Interviewer: What surface does the binder cover on this RING-type domain-containing protein from Isochrysidales?

Designer: Mostly cysteine-rich loops, with nonpolar patches bordered by charged side chains. The structures are predictions, and every change in binding is a computer model's judgment of them, not a measurement.

Interviewer: Here is the target: MGNQASAGRPPQVSPEHLRPSPKVSQRAEFDERALRRAILERRLAPCTRGQDEASPHLDECPICMLNFPGGLNRSSCCKQPICTECYLQVAPRMSSRGVSCPFCKKDNYTVGYFGPPSAAARAKARQEEQLALASARKEPEPARGN

And the starting antibody Fv: VH: QVQLVQSGAEVKKPGSSVKVSCKASGGTFIRYRYSWVRQAPGQGLEWMGSINPRIGYRNYAQKFQGRVTITADESTSTAYMELSSLRSEDTAVYYCARSRGIAFDHWGQGTLVTVSS VL: DIQMTQSPSSVSASVGDRVTITCRASQGIFLFLNWYQQKPGKAPKLLIYAASRLASGVPSRFSGSGSGTDFTLTISSLQPEDFATYYCQQDLVTTTFGQGTKVEIK

Predicted starting complex, target first:
């Protein structure tokens, strides 16, 4: 090849991250081959091990409240993140038909996966959160009992 | 550091309306779903409805559909619940709660609403 | 609506006893099951979320298990401060609570 391959070529997904934990495998009816393909094609996030402690490089799944590397799936309707294990429990057929968003309850729940957010995107999201927290810390008018 | 502070106790006559406020602090208001749960004396918890302030989506328990209105004001980080056509059976403590994902991880102190003639 | 049925409605137990409370959903709710503790005159407090995850600050003697329709809250060694009413709650489409289980210390 005349040109060098891009340095941004995605890392290989460990085989253990191509399927959910045994608990989910035993309880959810899903097509294992379709899931493996979705993860390898980066349409769904890998099934990495969730961690109890937050850190700047991890993203929280609001259903199981564990923290994951590599970014999470995002809903199209309300942009809420979800790990693939929780997604499979909500939508085991990996189809929007007959599935409501677990967060906003809108019908036809779909998710997308776009890899880990960049450091700039994470910094922007933190800055927006800090600004919202600063606005919320202004002394609001007291609640009125009428 | 998260707090939900509710408006004070109210005494109402049958047929009137009540509006309870819930002031949220210690987080980004629009990132959470806010729910209202009531508890009549000696009784269990009864969910009334919720609002997602980010998209304005409201969801009500069937029992309260038509009588309850839940709103949110992002500028004041405050959720509201209004219950109309009050009856003596509506006497209860009314709680607001915030959802972190699927769990109600923070609750207001409760607001006693007494409906009597 | 999804109905949530708790059993027993009350239990009387001694300090140190193992207490088990069950909750059954009228249809499958996956892991969308939470447990709350409520003491008289106080707001409910989250104990367990997502069927089995311990909330922050909750003692390890509390545990949750189950999925689908059948769920269990277990207190492995009852303490005096565990006198309270316990509620299960589902949040799949709408929200419903179980009727509650009152735990009384003998």

Each chain is numbered sequentially. Binder residues are marked heavy or light, and the rest are the target's. The best design so far is the reference. What about heavy Y57Q/light L31I?

Designer: Heavy Y57, in CDR-H2, rests on C104, while light L31, in CDR-L1, grazes I63 and Q89. The candidate ranks about the same, so the reference stays. The pose shifts: the glutamine finds no steady partner, the isoleucine meets Q89, and light L92 loses its backbone hydrogen bond to K105. Gains and losses may cancel.

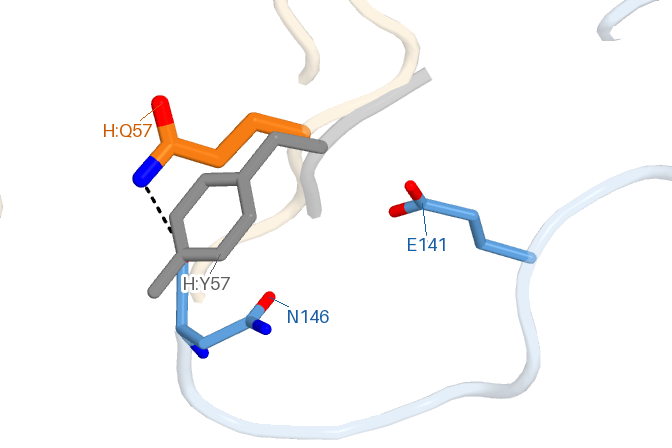
Heavy Y57Q near E141 and N146, with the old binder laid onto the new pose; old side chains are gray, new ones orange and target residues blue. Only one of the repeated predictions is pictured each time, with dashes for its possible hydrogen bonds; only those that persist from model to model count as bonds in the text.

Interviewer: And heavy Y57V/light V93D?

Designer: The tyrosine lies against C104, and light V93, in CDR-L3, brushes K105. This pair ranks worse. No reliable pose emerges, so contacts cannot explain why.

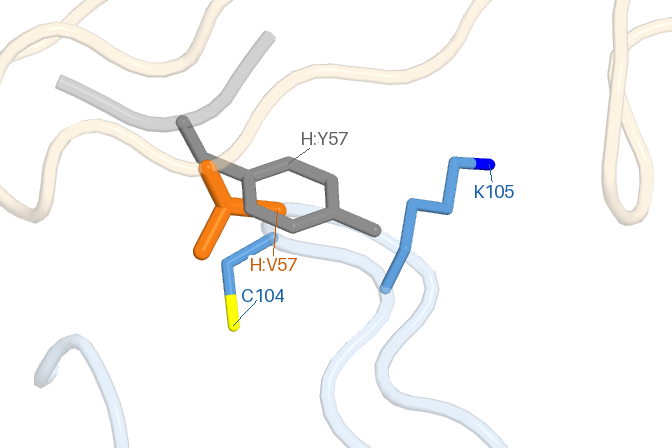
Heavy Y57V with C104 and K105.

Interviewer: What does heavy G101I do?

Designer: That CDR-H3 glycine just reaches P62. Replacing it is predicted to weaken binding. The pose is uncertain, but there may be little room for a side chain.

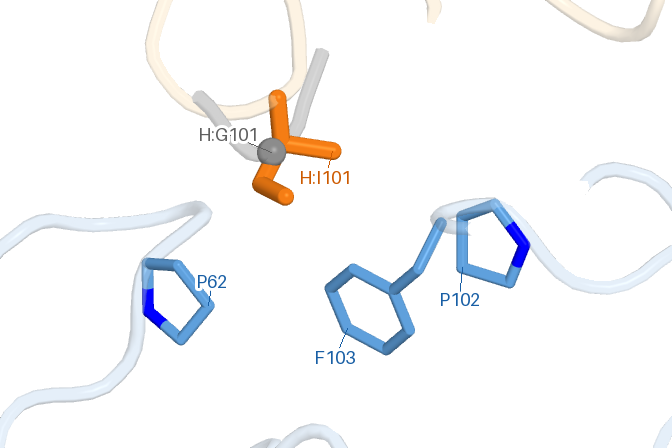
Heavy G101I with P62, P102 and F103.

Interviewer: How about light F30L?

Designer: The phenylalanine, in CDR-L1, leans on Q89. Leucine ranks better and enters the reference. It settles on V90, plausibly a better match for a nonpolar side chain. As the pose shifts, heavy R54 hydrogen-bonds to the C78 backbone and light R53 meets C64.

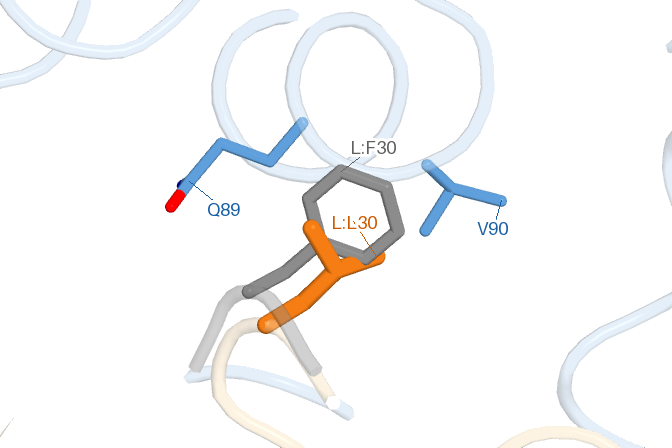
Light F30L with Q89 and V90.

Interviewer: And heavy R33Y?

Designer: This CDR-H1 arginine hydrogen-bonds to the F103 backbone, though it sits near the like-charged K105. The candidate is far less likely to bind, by the model, and has no dependable pose. Perhaps that bond matters more than the repulsion.

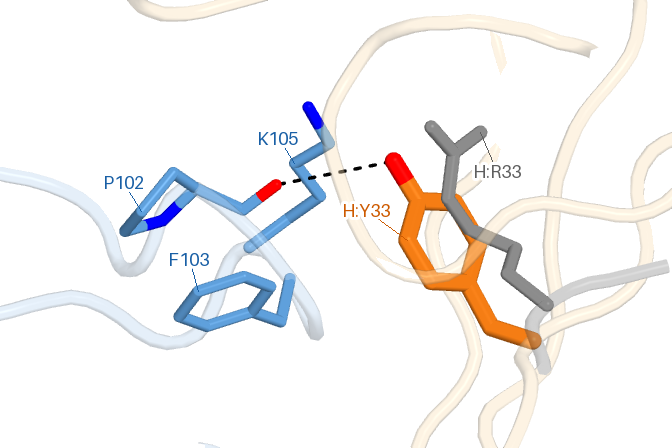
Heavy R33Y with P102, F103 and K105.

Interviewer: What happens with heavy N52F/light L31I?

Designer: Heavy N52, in CDR-H2, touches C104, and light L31 now touches Q89. The pair ranks far better and becomes the reference. The phenylalanine spreads over C78, Q80, F103 and C104, the isoleucine keeps Q89, and heavy R54 loses its C78 bond. The ring's wider coverage is a plausible cause, though neither mutation is isolated.

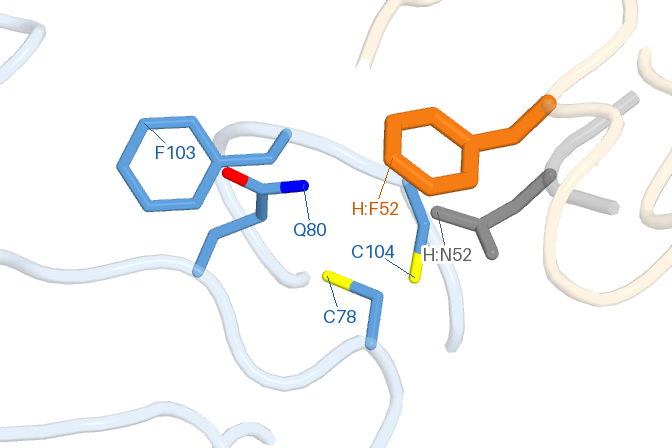
Heavy N52F with C78, Q80, F103 and C104.

Interviewer: Consider heavy G27E/I55V/N59G with light D91L.

Designer: Heavy G27 skims L133, heavy I55 covers C104 and K106, and heavy N59 grazes K105. Light D91, in CDR-L3, holds K105 by a salt bridge and a backbone hydrogen bond. The set is predicted to weaken binding greatly. In a shifted pose, the glutamate and glycine lack steady partners, the valine moves to Q80, and the leucine hardly reaches K105. Losing that charge pair may be the main cost.

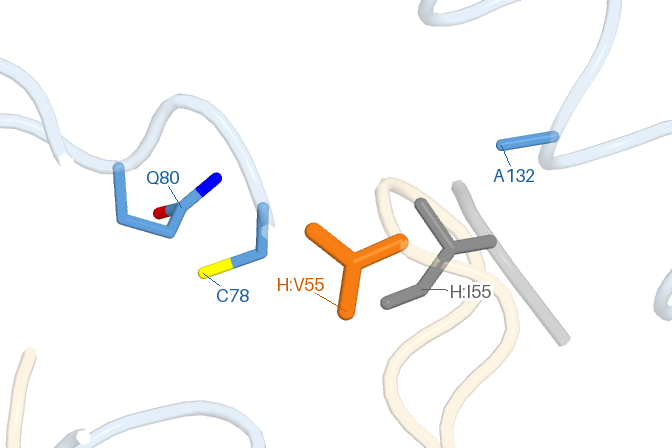
Heavy I55V with C78, Q80 and A132, the old binder laid onto the new pose.

Interviewer: And heavy F52I/R54Q?

Designer: Heavy F52 spans C78, Q80, F103 and C104, while heavy R54 lies along K79. This ranks far worse. Isoleucine keeps only C104, glutamine skims C78 and Q80, and heavy R33 loses its F103 bond. A branched side chain probably cannot cover what the flat ring does.

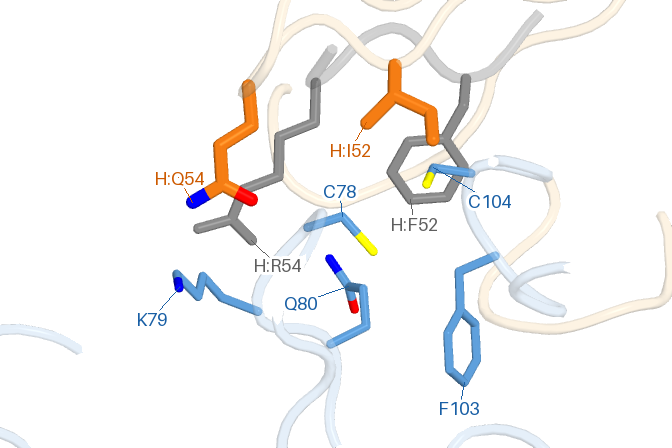
Heavy F52I/R54Q with C78, K79, Q80, F103 and C104.

Interviewer: What about heavy R100K/light S52D?

Designer: Heavy R100, in CDR-H3, pairs with E60 and touches P62; light S52, in CDR-L2, has no steady partner. The candidate is more likely to bind, by the model, and takes over as the reference. Lysine keeps the E60 salt bridge and lies on M65, aspartate pairs with R27, and heavy R54 regains its C78 bond. The added charge pair may be what helps.

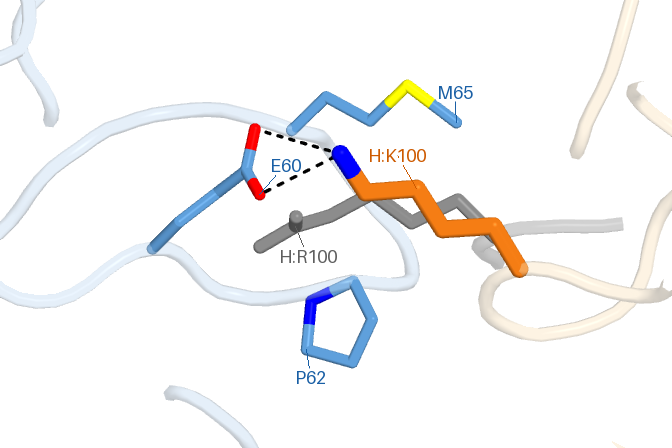
Heavy R100K with E60, P62 and M65.

Interviewer: And heavy R54K/light L30G?

Designer: Heavy R54 bonds to the C78 backbone and touches K79, while light L30 covers V90 and P92. Predicted binding weakens. Lysine preserves the bond, but glycine holds nothing and neighboring light I31 leaves V90. I suspect the uncovered nonpolar patch.

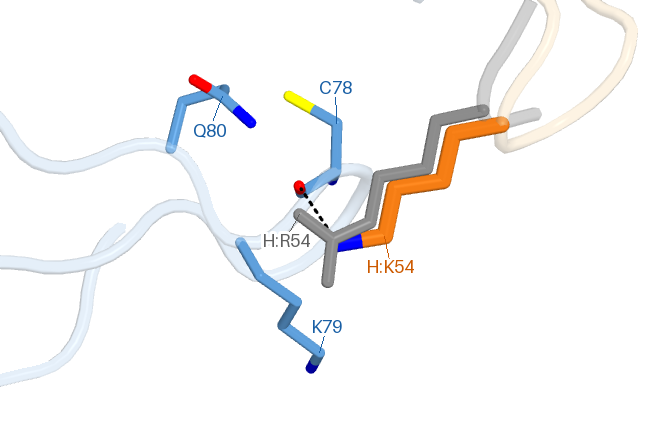
Heavy R54K with C78, K79 and Q80.

Interviewer: How does heavy R54S/N59K/G101T/I102M fare?

Designer: Heavy R54 holds C78 and K79, and heavy N59 grazes K105. In CDR-H3, heavy G101 skims P62, I63, P102 and F103, and heavy I102 sits on I63 and P102. The candidate ranks far worse. Serine loses contact, although lysine bonds to K105 and D107, threonine meets P62, and methionine reaches I63 and V90. Light Y49 loses C64. Crowding at the former glycine could contribute, but the blame cannot be separated.

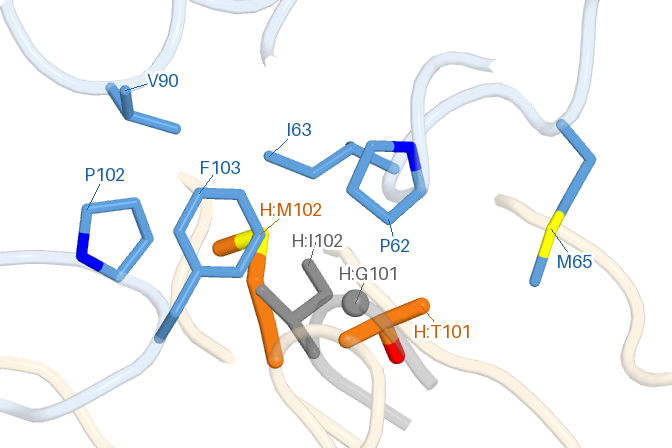
Heavy I102M/G101T with P62, I63, M65, V90, P102 and F103.

Interviewer: And heavy I55T alone?

Designer: The isoleucine touches C78, C104 and K106. Predicted binding is essentially unchanged, and the reference stays. Threonine keeps only C78, with new hydrogen bonds elsewhere to Q80 and R27 perhaps compensating.

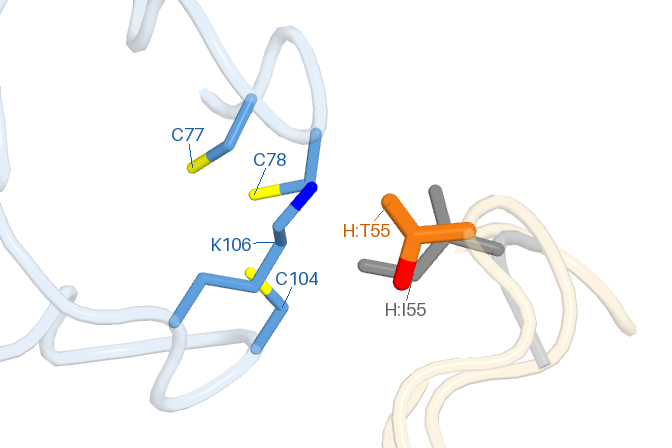
Heavy I55T with C77, C78, C104 and K106.

Interviewer: What about heavy G26L/R54K/I55A with light D52N?

Designer: Heavy G26 has no steady partner, heavy R54 and I55 cover the area around C78, and light D52 pairs with R27. By the model, this candidate is much less likely to bind. Leucine grazes L133 and A136, lysine grazes C78, and alanine keeps only C104. The neutral asparagine lets go of R27, and light L92 loses its K105 bond. Both losses could matter.

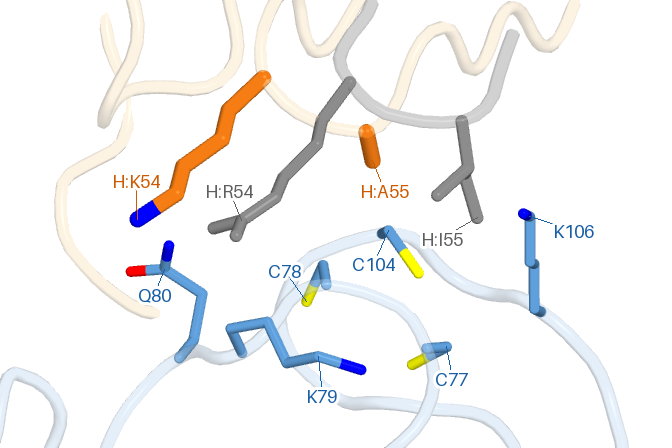
Heavy I55A/R54K with C77, C78, K79, Q80, C104 and K106.

Interviewer: And heavy R54A/I55V?

Designer: The arginine holds C78 and K79; the isoleucine touches C78, C104 and K106. The pair ranks level with the reference and is not kept. Alanine loses contact, valine retains C78 and K106, and heavy R31 pairs with E128. Both positions seem tolerant, suggesting that the earlier losses involving them owe more to accompanying mutations.

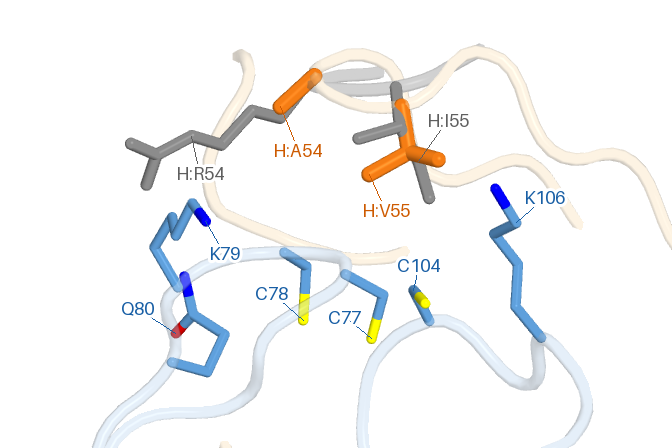
Heavy I55V/R54A with C77, C78, K79, Q80, C104 and K106.

Interviewer: What does heavy I102T do?

Designer: The isoleucine rests on I63 and P102. Threonine ranks worse. It loses I63, while light L30 leaves P92 and light I31 leaves V90. A smaller, polar side chain apparently suits this greasy spot poorly.

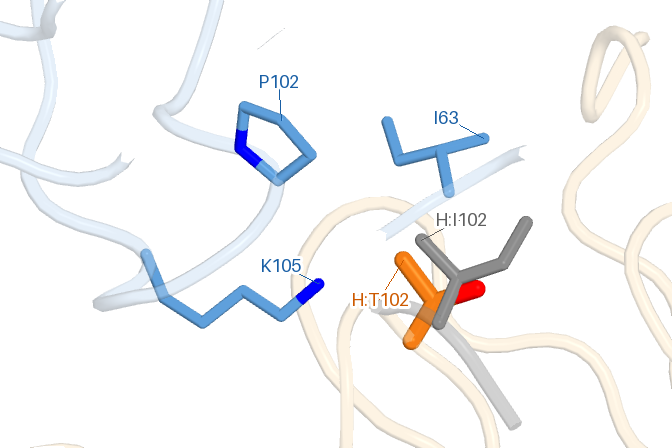
Heavy I102T with I63, P102 and K105.

Interviewer: And heavy Y32H?

Designer: This CDR-H1 tyrosine has no steady target contact. The ranking hardly moves and the reference stands, probably because histidine makes none either.

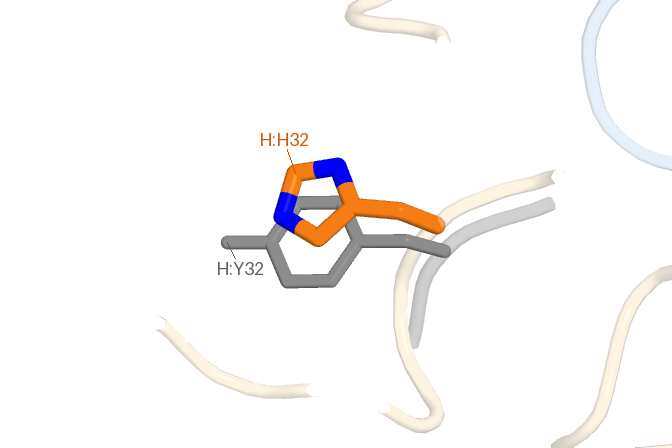
Heavy Y32H, with no target residue close enough to draw.

Interviewer: How about heavy Y57E with light A51I/R53Y/A55Y?

Designer: Heavy Y57 now lies on K105 and K106. In CDR-L2, light R53 touches C64, and neither alanine has a steady partner. The set is predicted to strengthen binding and becomes the reference. Glutamate forms a salt bridge with K106, light I51 brushes R27, light Y53 keeps C64, and light Y55 covers M65. The heavy framework also meets E139 and P142. Charge matching and added coverage may both help.

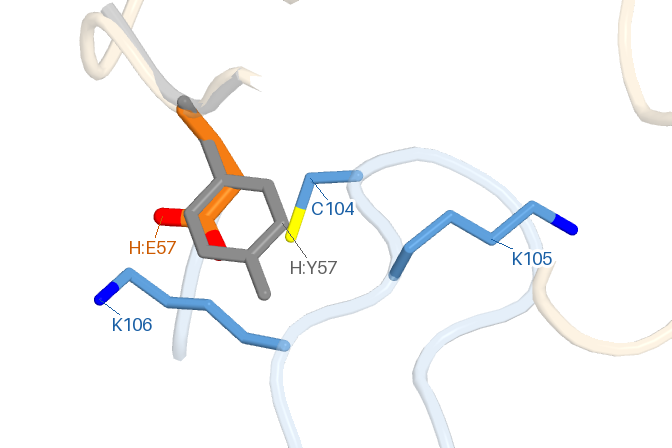
Heavy Y57E with C104, K105 and K106.

Interviewer: Which design comes out on top?

Designer: That one, which ranks far better than the start and has a confidently predicted interface. It carries heavy N52F/Y57E/R100K and light F30L/L31I/A51I/S52D/R53Y/A55Y.

Its sequence is: VH: QVQLVQSGAEVKKPGSSVKVSCKASGGTFIRYRYSWVRQAPGQGLEWMGSIFPRIGERNYAQKFQGRVTITADESTSTAYMELSSLRSEDTAVYYCARSKGIAFDHWGQGTLVTVSS VL: DIQMTQSPSSVSASVGDRVTITCRASQGILIFLNWYQQKPGKAPKLLIYAIDYLYSGVPSRFSGSGSGTDFTLTISSLQPEDFATYYCQQDLVTTTFGQGTKVEIK

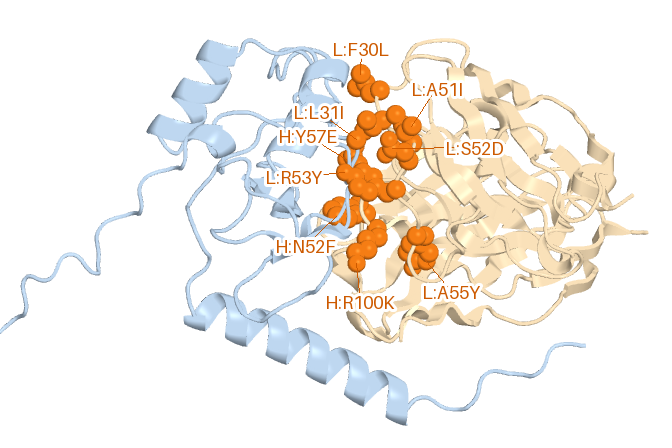
The final complex, target pale blue and binder pale orange, with side chains that differ from the start as orange spheres.

Interviewer: So what does this target want from a binder?

Designer: The predictions favor nonpolar coverage bordered by matching charges. That means an aromatic ring at heavy 52 over C78 and C104, aliphatic side chains at light 30 and 31 near V90, isoleucine at heavy 102 against I63, and tyrosines along C64 and M65. They favor acids at light 52, light 91 and heavy 57, facing R27, K105 and K106, and a base at heavy 100 facing E60. Several of these preferences rest on combined mutations.

Heavy 32, 54 and 55 look forgiving. The predictions argue against replacing heavy R33 with tyrosine, adding bulk at heavy G101, trimming the nonpolar contacts at heavy 52, heavy 102 or light 30, and neutralizing the light chain's interface aspartates.